An antibody Fv against an Rrf2 family transcriptional regulator

The binder covers a mostly helical surface of an Rrf2 family transcriptional regulator from Bacillota. The patch combines a helix and loop near the N-terminus, a mid-chain loop leading into a helix, and the helices near the C-terminus. All structures and binding effects described here are predicted by computation, and none has been measured.

Target sequence: MRFSTRATYGLRLCFLIAIAPDKVSLQTLSKQTGHSEKYLEQLIGMLRRGGIVTSKRGAGGGYSLSRPASEITLRDMLVALEDNIDITDCASGSCSDNYCPNKKIFSYLHREIDKLLTSFTLEDMVNEYKCY

Starting Fv: VH: DVQLQESGPSLVKPSQTLSLTCSVTGDSITGRDWSWIRKFPGNRLEYMGYVWGNGNTYYNPSLKSRISITRDTSKNQYYLDLNSVTTEDTATYYCANLGSGYWGQGTLVTVSA VL: DIVLTQSPATLSVTPGNSVSLSCRASQSVELRLHWYQQKSHESPRLLIKAAFRRMSGIPSRFSGSGSGTDFTLSINSVETEDFGMYFCQQSYDTPYTFGGGTKLEIK

Computed backbone of the complex, before any changes:
Amino acid sequence: MRFSTRATYGLRLCFLIAIAPDKVSLQTLSKQTGHSEKYLEQLIGMLRRGGIVTSKRGAGGGYSLSRPASEITLRDMLVALEDNIDITDCASGSCSDNYCPNKKIFSYLHREIDKLLTSFTLEDMVNEYKCY
Amino acid sequence: DVQLQESGPSLVKPSQTLSLTCSVTGDSITGRDWSWIRKFPGNRLEYMGYVWGNGNTYYNPSLKSRISITRDTSKNQYYLDLNSVTTEDTATYYCANLGSGYWGQGTLVTVSA
Amino acid sequence: DIVLTQSPATLSVTPGNSVSLSCRASQSVELRLHWYQQKSHESPRLLIKAAFRRMSGIPSRFSGSGSGTDFTLSINSVETEDFGMYFCQQSYDTPYTFGGGTKLEIK
């Protein structure tokens, strides 16, 4: 199983916004990540629609978390950044066939993955960074 | 390694303000939620509130009119002020980041005339 | 406020035996239930985060299970260093709340 580069870069963006002492500008994030402001604006747009970050215009503006990092789960961030986090259509209950012999196994897998993704927070990422 | 240490008075008179400082070493206080918790005689724990982000706060409604939590990122400290204390505020006060499990050693504050 | 009810209040056990401590929430807290140990004259120590995630440095004899309203902390083969108080805490809704505790003591 592999997350997209969009998800990977978006998670790092959440981390950088979380550890900033105040609101952080798009220009600062571009310097920190090496990504274009245009690309970062696309990622931030996804994160804003997902309720992860907020923005303020003008002088003293920038991006900040919409709620405490301890309340933002890995699942919340991935749902905002990925089109679909289900492992199969059958796992989500969107099975198109009349018969799906793997439905029980994939439903179990989906629930366990969801449980795991919900158990980690953005604050966990902040804490784990300092262990290096 | 992150370490927390509470400091402040051990004895406060009724109606006064209880003021405590939490000094954090080993990391910046940015990016985490910084909490105050107290333990009453009889082992009951009460979550008092926290500061997060760029100074955002949450206070337990039971304390909302009396509590203030602030921080100073340049000193890497955050603070508790509890106004109009009574003998019922006698407790051991802890500063903590609950998410990481880092707690201070705790400080007993007695409210007595 | 979400009430966390811990049972039993006191649990006496001979070292080497296994125990289970219960925490029941007045409403679902999903997985946002955490377990702490506090020994005499020490600060609380986080054992289990998010119902099942054992913290780094916590012995494998500690495990957590449950979700929603019913949670269990299990200690397999209790050691003498495990005696003390155990608290559950929820971070699902504010105000965050703690259980009343379970005292684990030598039989």
């Amino acid at each position: 199983m592999r997350f997209s580069t969009r998800a990977t870069y978006g998670l790092r963006l959440c981390f950088l916004i979380a550890i900033a002492p105040d609101k952080v500008s798009l220009q600062t994030l571009s310097k920190q990540t090496g990504h274009s402001e245009k690309y970062l604006e696309q990622l931030i747009g996804m994160l804003r629609r997902g309720g992860i970050v907020t923005s303020k215009r003008g002088a003293g503006g920038g991006y900040s978390l919409s709620r405490p990092a301890s309340e933002i789960t890995l699942r919340d961030m991935l749902v905002a950044l990925e089109d679909n986090i289900d492992i199969t259509d059958c796992a989500s209950g969107s099975c198109s066939d009349n018969y799906c012999p793997n439905k029980k196994i994939f439903s179990y897998l989906h629930r366990e993955i969801d449980k795991l993704l919900t158990s980690f927070t953005l604050e966990d990422m902040v804490n784990e960074y300092k262990c290096y | 390694d992150v370490q927390l240490q509470e400091s402040g008075p051990s004895l406060v008179k009724p109606s006064q303000t209880l003021s405590l400082t939490c000094s954090v070493t080993g990391d910046s206080i940015t990016g985490r939620d910084w909490s105050w918790i107290r333990k009453f005689p009889g082992n009951r724990l009460e979550y008092m509130g926290y500061v997060w982000g760029n100074g955002n706060t949450y206070y337990n409604p039971s304390l909302k009119s009396r509590i203030s939590i602030t921080r100073d990122t340049s000193k890497n400290q955050y603070y508790l002020d509890l106004n109009s204390v009574t003998t019922e505020d006698t407790a051991t006060y802890y500063c903590a980041n609950l998410g990481s499990g880092y707690w201070g050693q705790g400080t007993l504050v007695t409210v007595s005339a | 406020d979400i009430v966390l009810t811990q049972s039993p209040a006191t649990l006496s056990v001979t070292p080497g035996n296994s125990v289970s401590l219960s925490c029941r929430a007045s409403q679902s807290v999903e997985l946002r239930l955490h377990w702490y140990q506090q020994k005499s004259h020490e600060s609380p120590r986080l054992l289990i985060k998010a119902a099942f995630r054992r913290m780094s440095g916590i012995p494998s004899r500690f495990s957590g299970s449950g979700s929603g309203t019913d949670f269990t902390l299990s200690i397999n083969s209790v050691e003498t260093e495990d005696f003390g108080m155990y608290f559950c805490q929820q971070s699902y809704d504010t105000p965050y709340t703690f259980g009343g505790g379970t005292k684990l003591e030598i039989k």

Numbering is sequential along each chain. Binder residues carry VH or VL, and unprefixed residues belong to the target. Each variant is compared with the reference, the best design so far, beginning with the starting Fv.

VL L31E with VL R53Y is strongly disfavored by the calculation. In the reference, VL L31 in CDR-L1 rests against K115. VL R53 in CDR-L2 lies along S119 and F120, hydrogen-bonds to the S119 backbone and forms a salt bridge with D124, which tyrosine cannot do. The variant has no reliable pose, so its contacts are unknown.

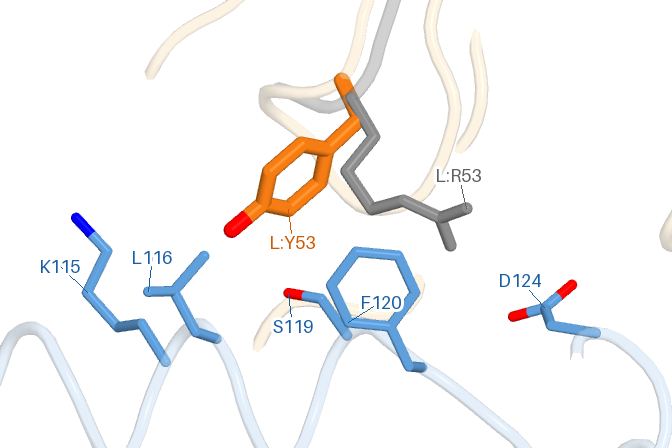
VL R53Y near S119, F120 and D124, with the old side chain gray, the new one orange and target residues blue. Each close-up shows one of several predicted models, with close polar atoms joined by dashes; the description keeps to bonds found in a majority of the models.

The calculation favors VH G31I with VL L31N. In CDR-H1, isoleucine gives a hydrophobic contact with I19, which glycine only grazed. The asparagine trades packing on K115 for hydrogen bonds to its backbone and to T118. VH R32 also gains a salt bridge with E123, while VH T30 loses its bond to the I19 backbone. Either edit could be responsible, and both enter the reference.

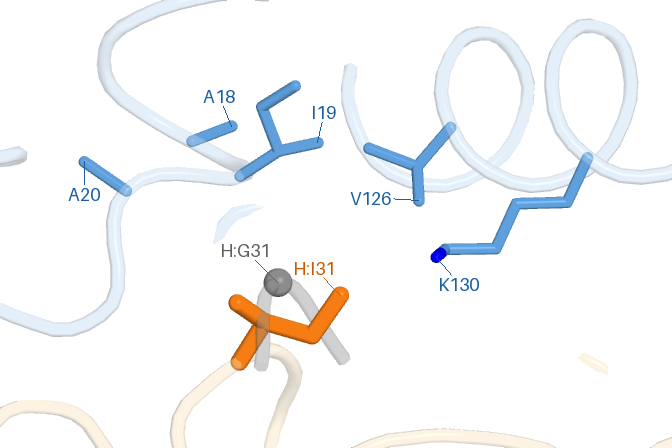
VH G31I beside A18, I19 and V126.

VH I31G with VL N31Y is disfavored. Glycine makes a backbone hydrogen bond with A18 but gives up the I19 packing, and tyrosine leans on K115 without the asparagine's hydrogen bonds. The bridge from VH R32 to E123 also goes. The backbone bond seems too little to offset these losses.

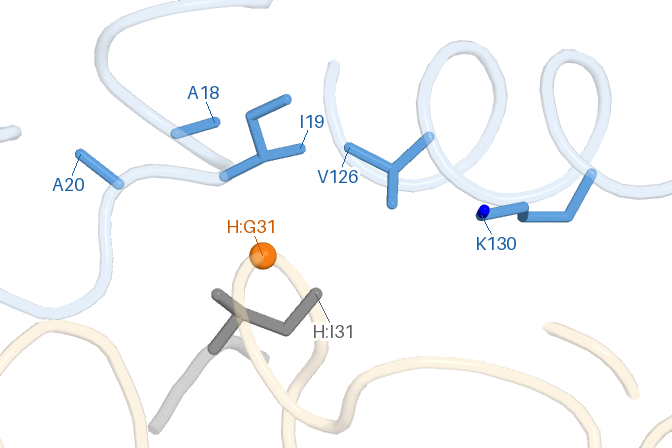
VH I31G beside A18, I19 and V126.

VL E30G with VL N31S leaves the prediction about level, and the reference stays. VL position 30 has no lasting target contact with either residue. Serine keeps the hydrogen bonds to T118 and the K115 backbone, suggesting that another small, neutral polar residue can stand in for asparagine.

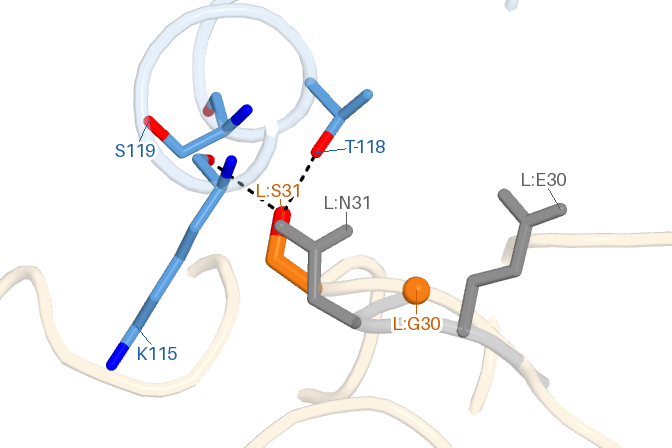
VL N31S and VL E30G, with K115, T118 and S119.

The pair VH D27S and VH Y50K is disfavored by the calculation. Serine gives up the reference's salt bridge with K130 and only brushes Y132. In CDR-H2, VH Y50 lay against P68 and hydrogen-bonded to E71, whereas lysine forms a salt bridge with E71 but leaves P68. The new charge pair apparently does not repay the lost ring contact and K130 bridge together.

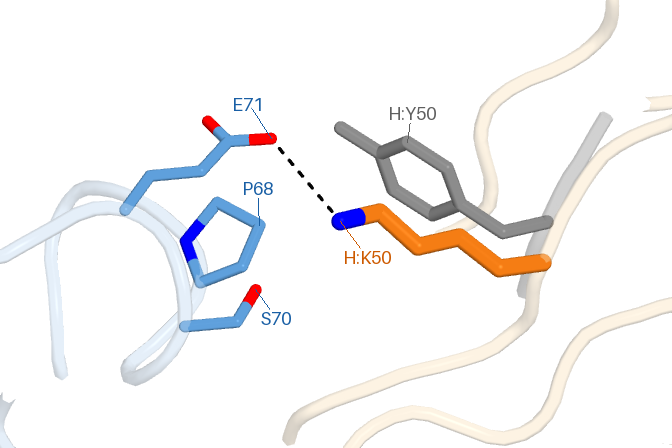
VH Y50K near P68, S70 and E71.

Combining VH Y50G with VL N31D is heavily disfavored. Glycine removes the side chain that met P68 and E71, and aspartate puts a charge where a neutral amide bonded to T118 and the K115 backbone. Either could be costly, but no dependable pose emerges to show which.

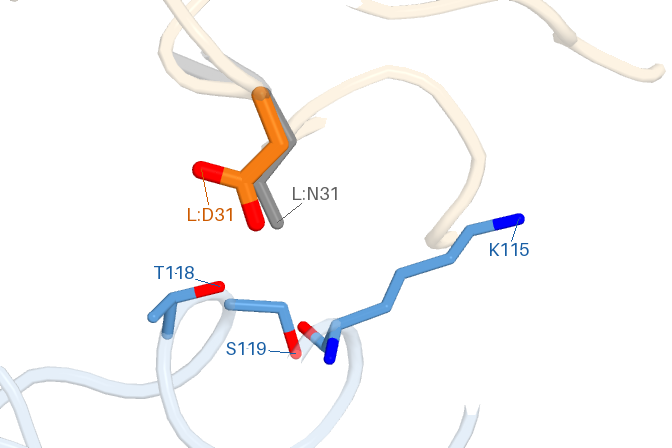
VL N31D near K115, T118 and S119, with the variant laid onto the earlier design's pose.

The calculation disfavors VH I31Y with VL Y96P. The new tyrosine still meets I19 and also reaches K130. Proline in CDR-L3, however, loses the hydrogen bond from VL Y96 to E71, and VH Y50 lets go of E71 too. Leaving this carboxylate short of partners is a likely cost.

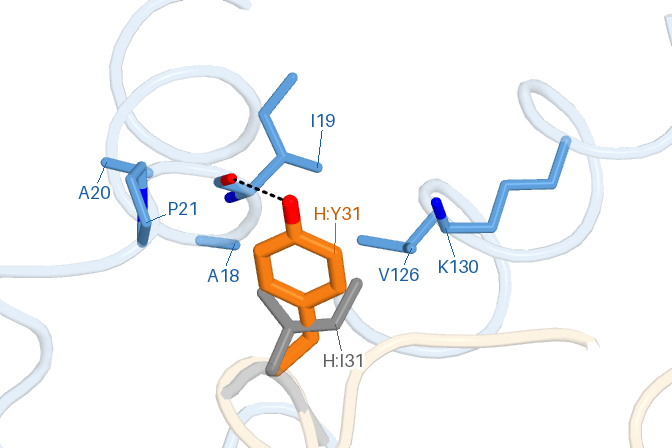
VH I31Y near I19, P21 and K130.

VH W52I with VL R53Y is disfavored by a wide margin. The broad ring of VH W52 covered L65, S66, R67 and P68, a span that isoleucine is probably too small to match. Tyrosine again removes the charge facing D124. With no trustworthy pose for the variant, these explanations rest on the old contacts alone.

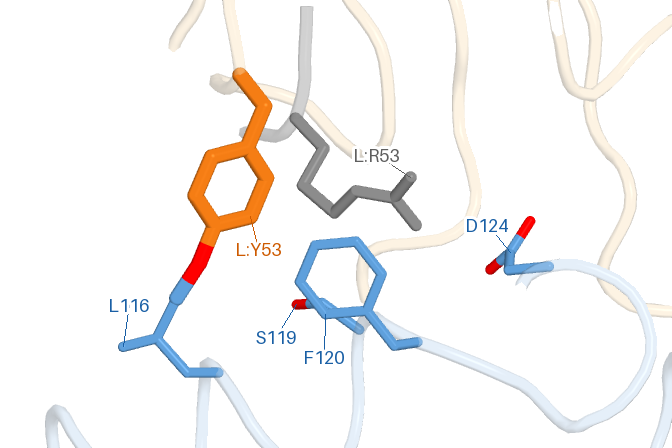
VL R53Y beside S119, F120 and D124.

VL N31L with VL R54L is disfavored. Leucine at VL position 31 returns to packing on K115, without hydrogen bonds there or to T118. VL position 54 has no stable contact before or after, so the loss of the polar side chain is the likelier cause, although an indirect effect on CDR-L2 remains possible.

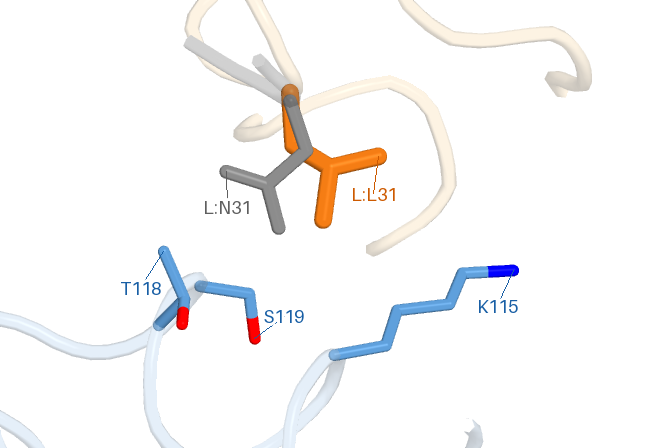
VL N31L beside K115, T118 and S119.

VH N54E with VL T94K is favored by the calculation. The glutamate in CDR-H2 exchanges a hydrogen bond to D22 for a salt bridge with K23, though it sits near the like charge of D22. The lysine in CDR-L3 reaches E71 for a salt bridge, where threonine had no regular contact. Charge pairing plausibly explains the gain, and both edits carry forward into the reference.

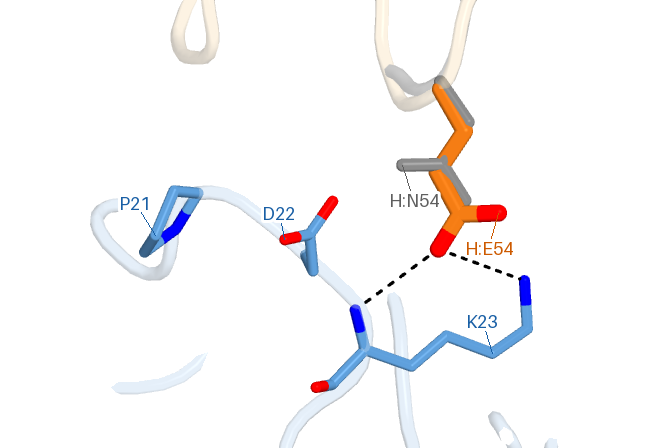
VH N54E near P21, D22 and K23.

The calculation strongly disfavors VH Y50F with VL R53I. Phenylalanine keeps the P68 contact but lacks the hydroxyl for E71. Isoleucine stays against F120 while losing the S119 contacts and the D124 salt bridge. Hydrophobic contact alone appears insufficient for this pair, and every variant so far that replaces VL R53 has fared much worse, always alongside another edit.

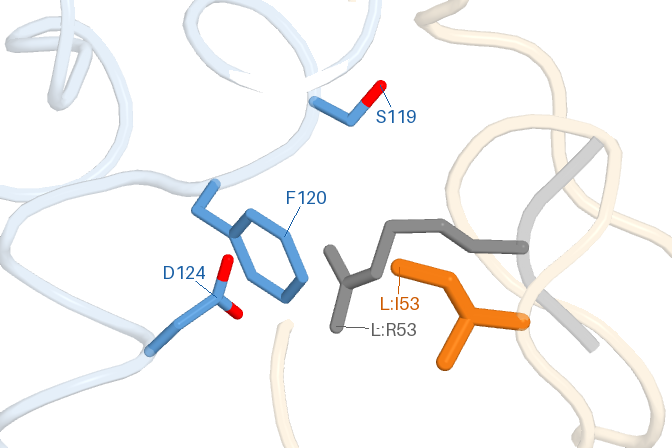
VL R53I beside S119, F120 and D124.

VH D27Y with VL K49Y is sharply disfavored. The aspartate was paired with K130 and the framework lysine with D124, while the tyrosines merely skim V126 and D124, respectively. VH R32 and VH S100 also lose their polar bonds to E123. Neutral rings seem poor substitutes for charged partners along this helix.

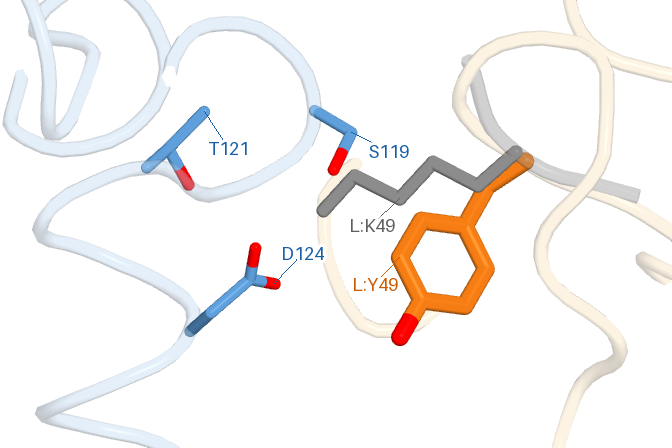
VL K49Y near S119, T121 and D124.

Changing both VL F52I and VL K94L is disfavored. The CDR-L2 phenylalanine lay across K115, L116 and S119, but isoleucine hardly reaches L116. Leucine loses the salt bridge with E71 and scarcely contacts it. Lost ring coverage and lost charge may both contribute.

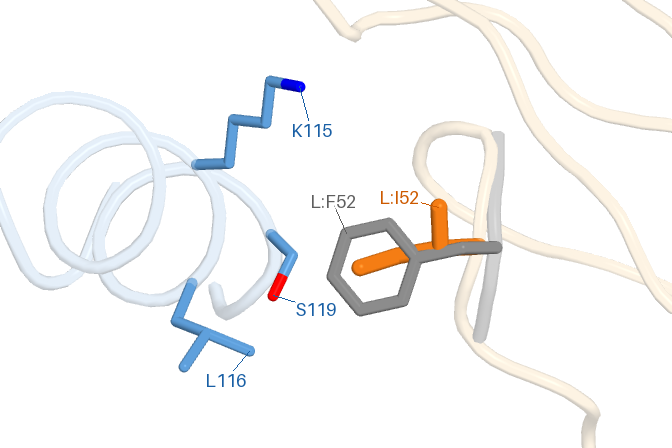
VL F52I beside K115, L116 and S119.

For VH E54N with VL N31S, the calculation shows no clear preference, so the reference is kept. Asparagine loses the K23 bridge and sits only loosely by D22 and K23. This time serine makes little contact with K115 or T118. Those bonds thus look dispensable here, perhaps offset by new packing on E71 and K115. The result hints that VL K94 mattered more than VH E54 when they arrived together.

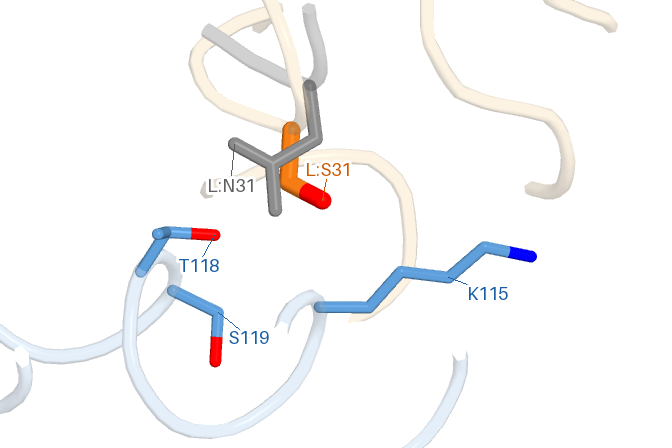
VL N31S beside K115, T118 and S119.

VL K49T with VL F52Y is disfavored by the calculation. The short threonine loses the D124 salt bridge and finds no replacement. Tyrosine hydrogen-bonds to S119 and still lies against it, but leaves K115 and L116. The added hydroxyl does not seem to make up for the narrower packing and missing charge.

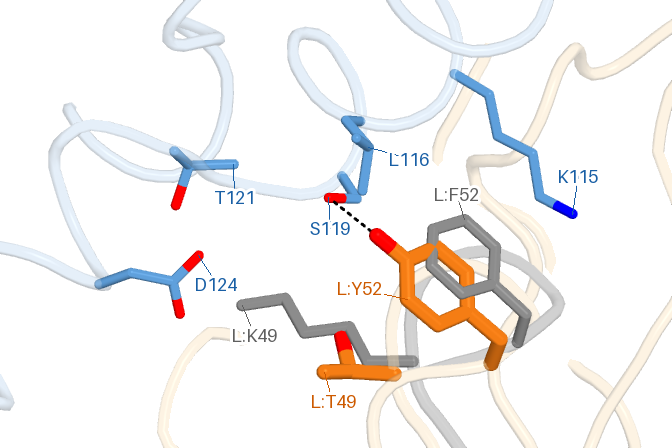
VL F52Y and VL K49T, with K115, L116, S119 and D124.

The calculation heavily disfavors VH R32Q with VH G99N. Arginine formed a salt bridge with E123 and a hydrogen bond to N127, and glutamine hydrogen-bonds to both and to K130. In CDR-H3, asparagine presses against S70 and E123, where glycine had only a faint contact with E123. The added contacts do not explain so large a drop. Lost positive charge or crowding at the glycine site might.

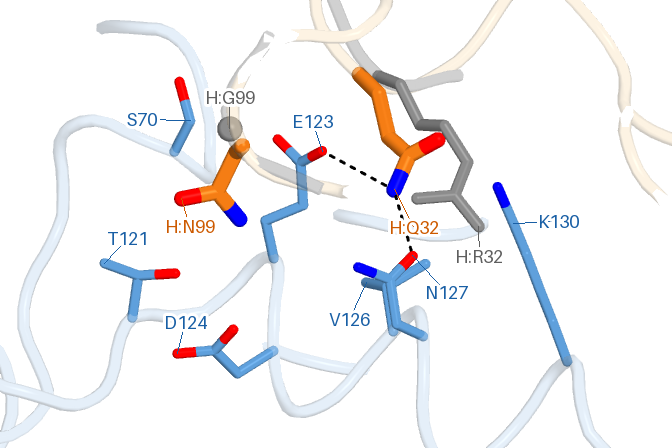
VH R32Q and VH G99N, with S70, E123, N127 and K130.

The best design overall carries VH G31I, VH N54E, VL L31N and VL T94K. The calculation strongly favors it over the start and models its interface with confidence.

Final Fv: VH: DVQLQESGPSLVKPSQTLSLTCSVTGDSITIRDWSWIRKFPGNRLEYMGYVWGEGNTYYNPSLKSRISITRDTSKNQYYLDLNSVTTEDTATYYCANLGSGYWGQGTLVTVSA VL: DIVLTQSPATLSVTPGNSVSLSCRASQSVENRLHWYQQKSHESPRLLIKAAFRRMSGIPSRFSGSGSGTDFTLSINSVETEDFGMYFCQQSYDKPYTFGGGTKLEIK

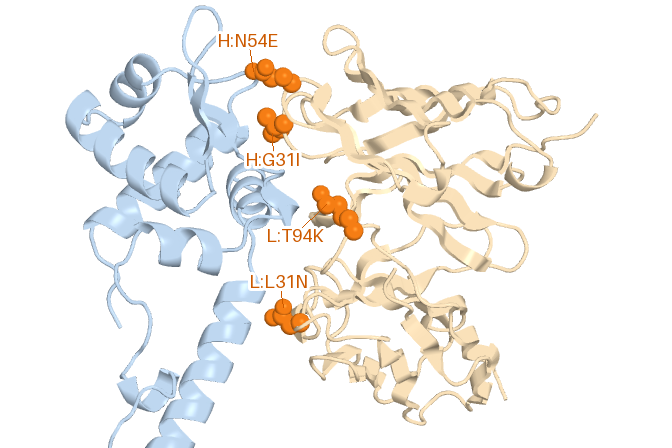
The whole final complex, with the target pale blue, the binder pale orange and side chains that differ from the start as orange spheres.

Since edits came in pairs, the preferences at single positions are inferences. The predictions favor positive charges facing the target's acidic residues: VL K49 and VL R53 at D124, VH R32 at E123, and VL K94 at E71. E71 also takes hydrogen bonds from VH Y50 and VL Y96, and the acidic VH D27 suits K130. They favor aromatic rings at VH Y50 and VH W52 over the stretch from L65 to P68, and at VL F52 across K115, L116 and S119, along with a hydrophobic residue such as VH I31 against I19.

VL position 31 does best with a small, neutral polar side chain, and VH position 54 appears to accept glutamate or asparagine. The predictions argue against neutralizing the partners of D124 and E123, stripping hydrogen-bond donors from E71, shrinking the aromatic rings, or placing a bulky or acidic residue at VL position 31. VH G99 is most safely left as glycine.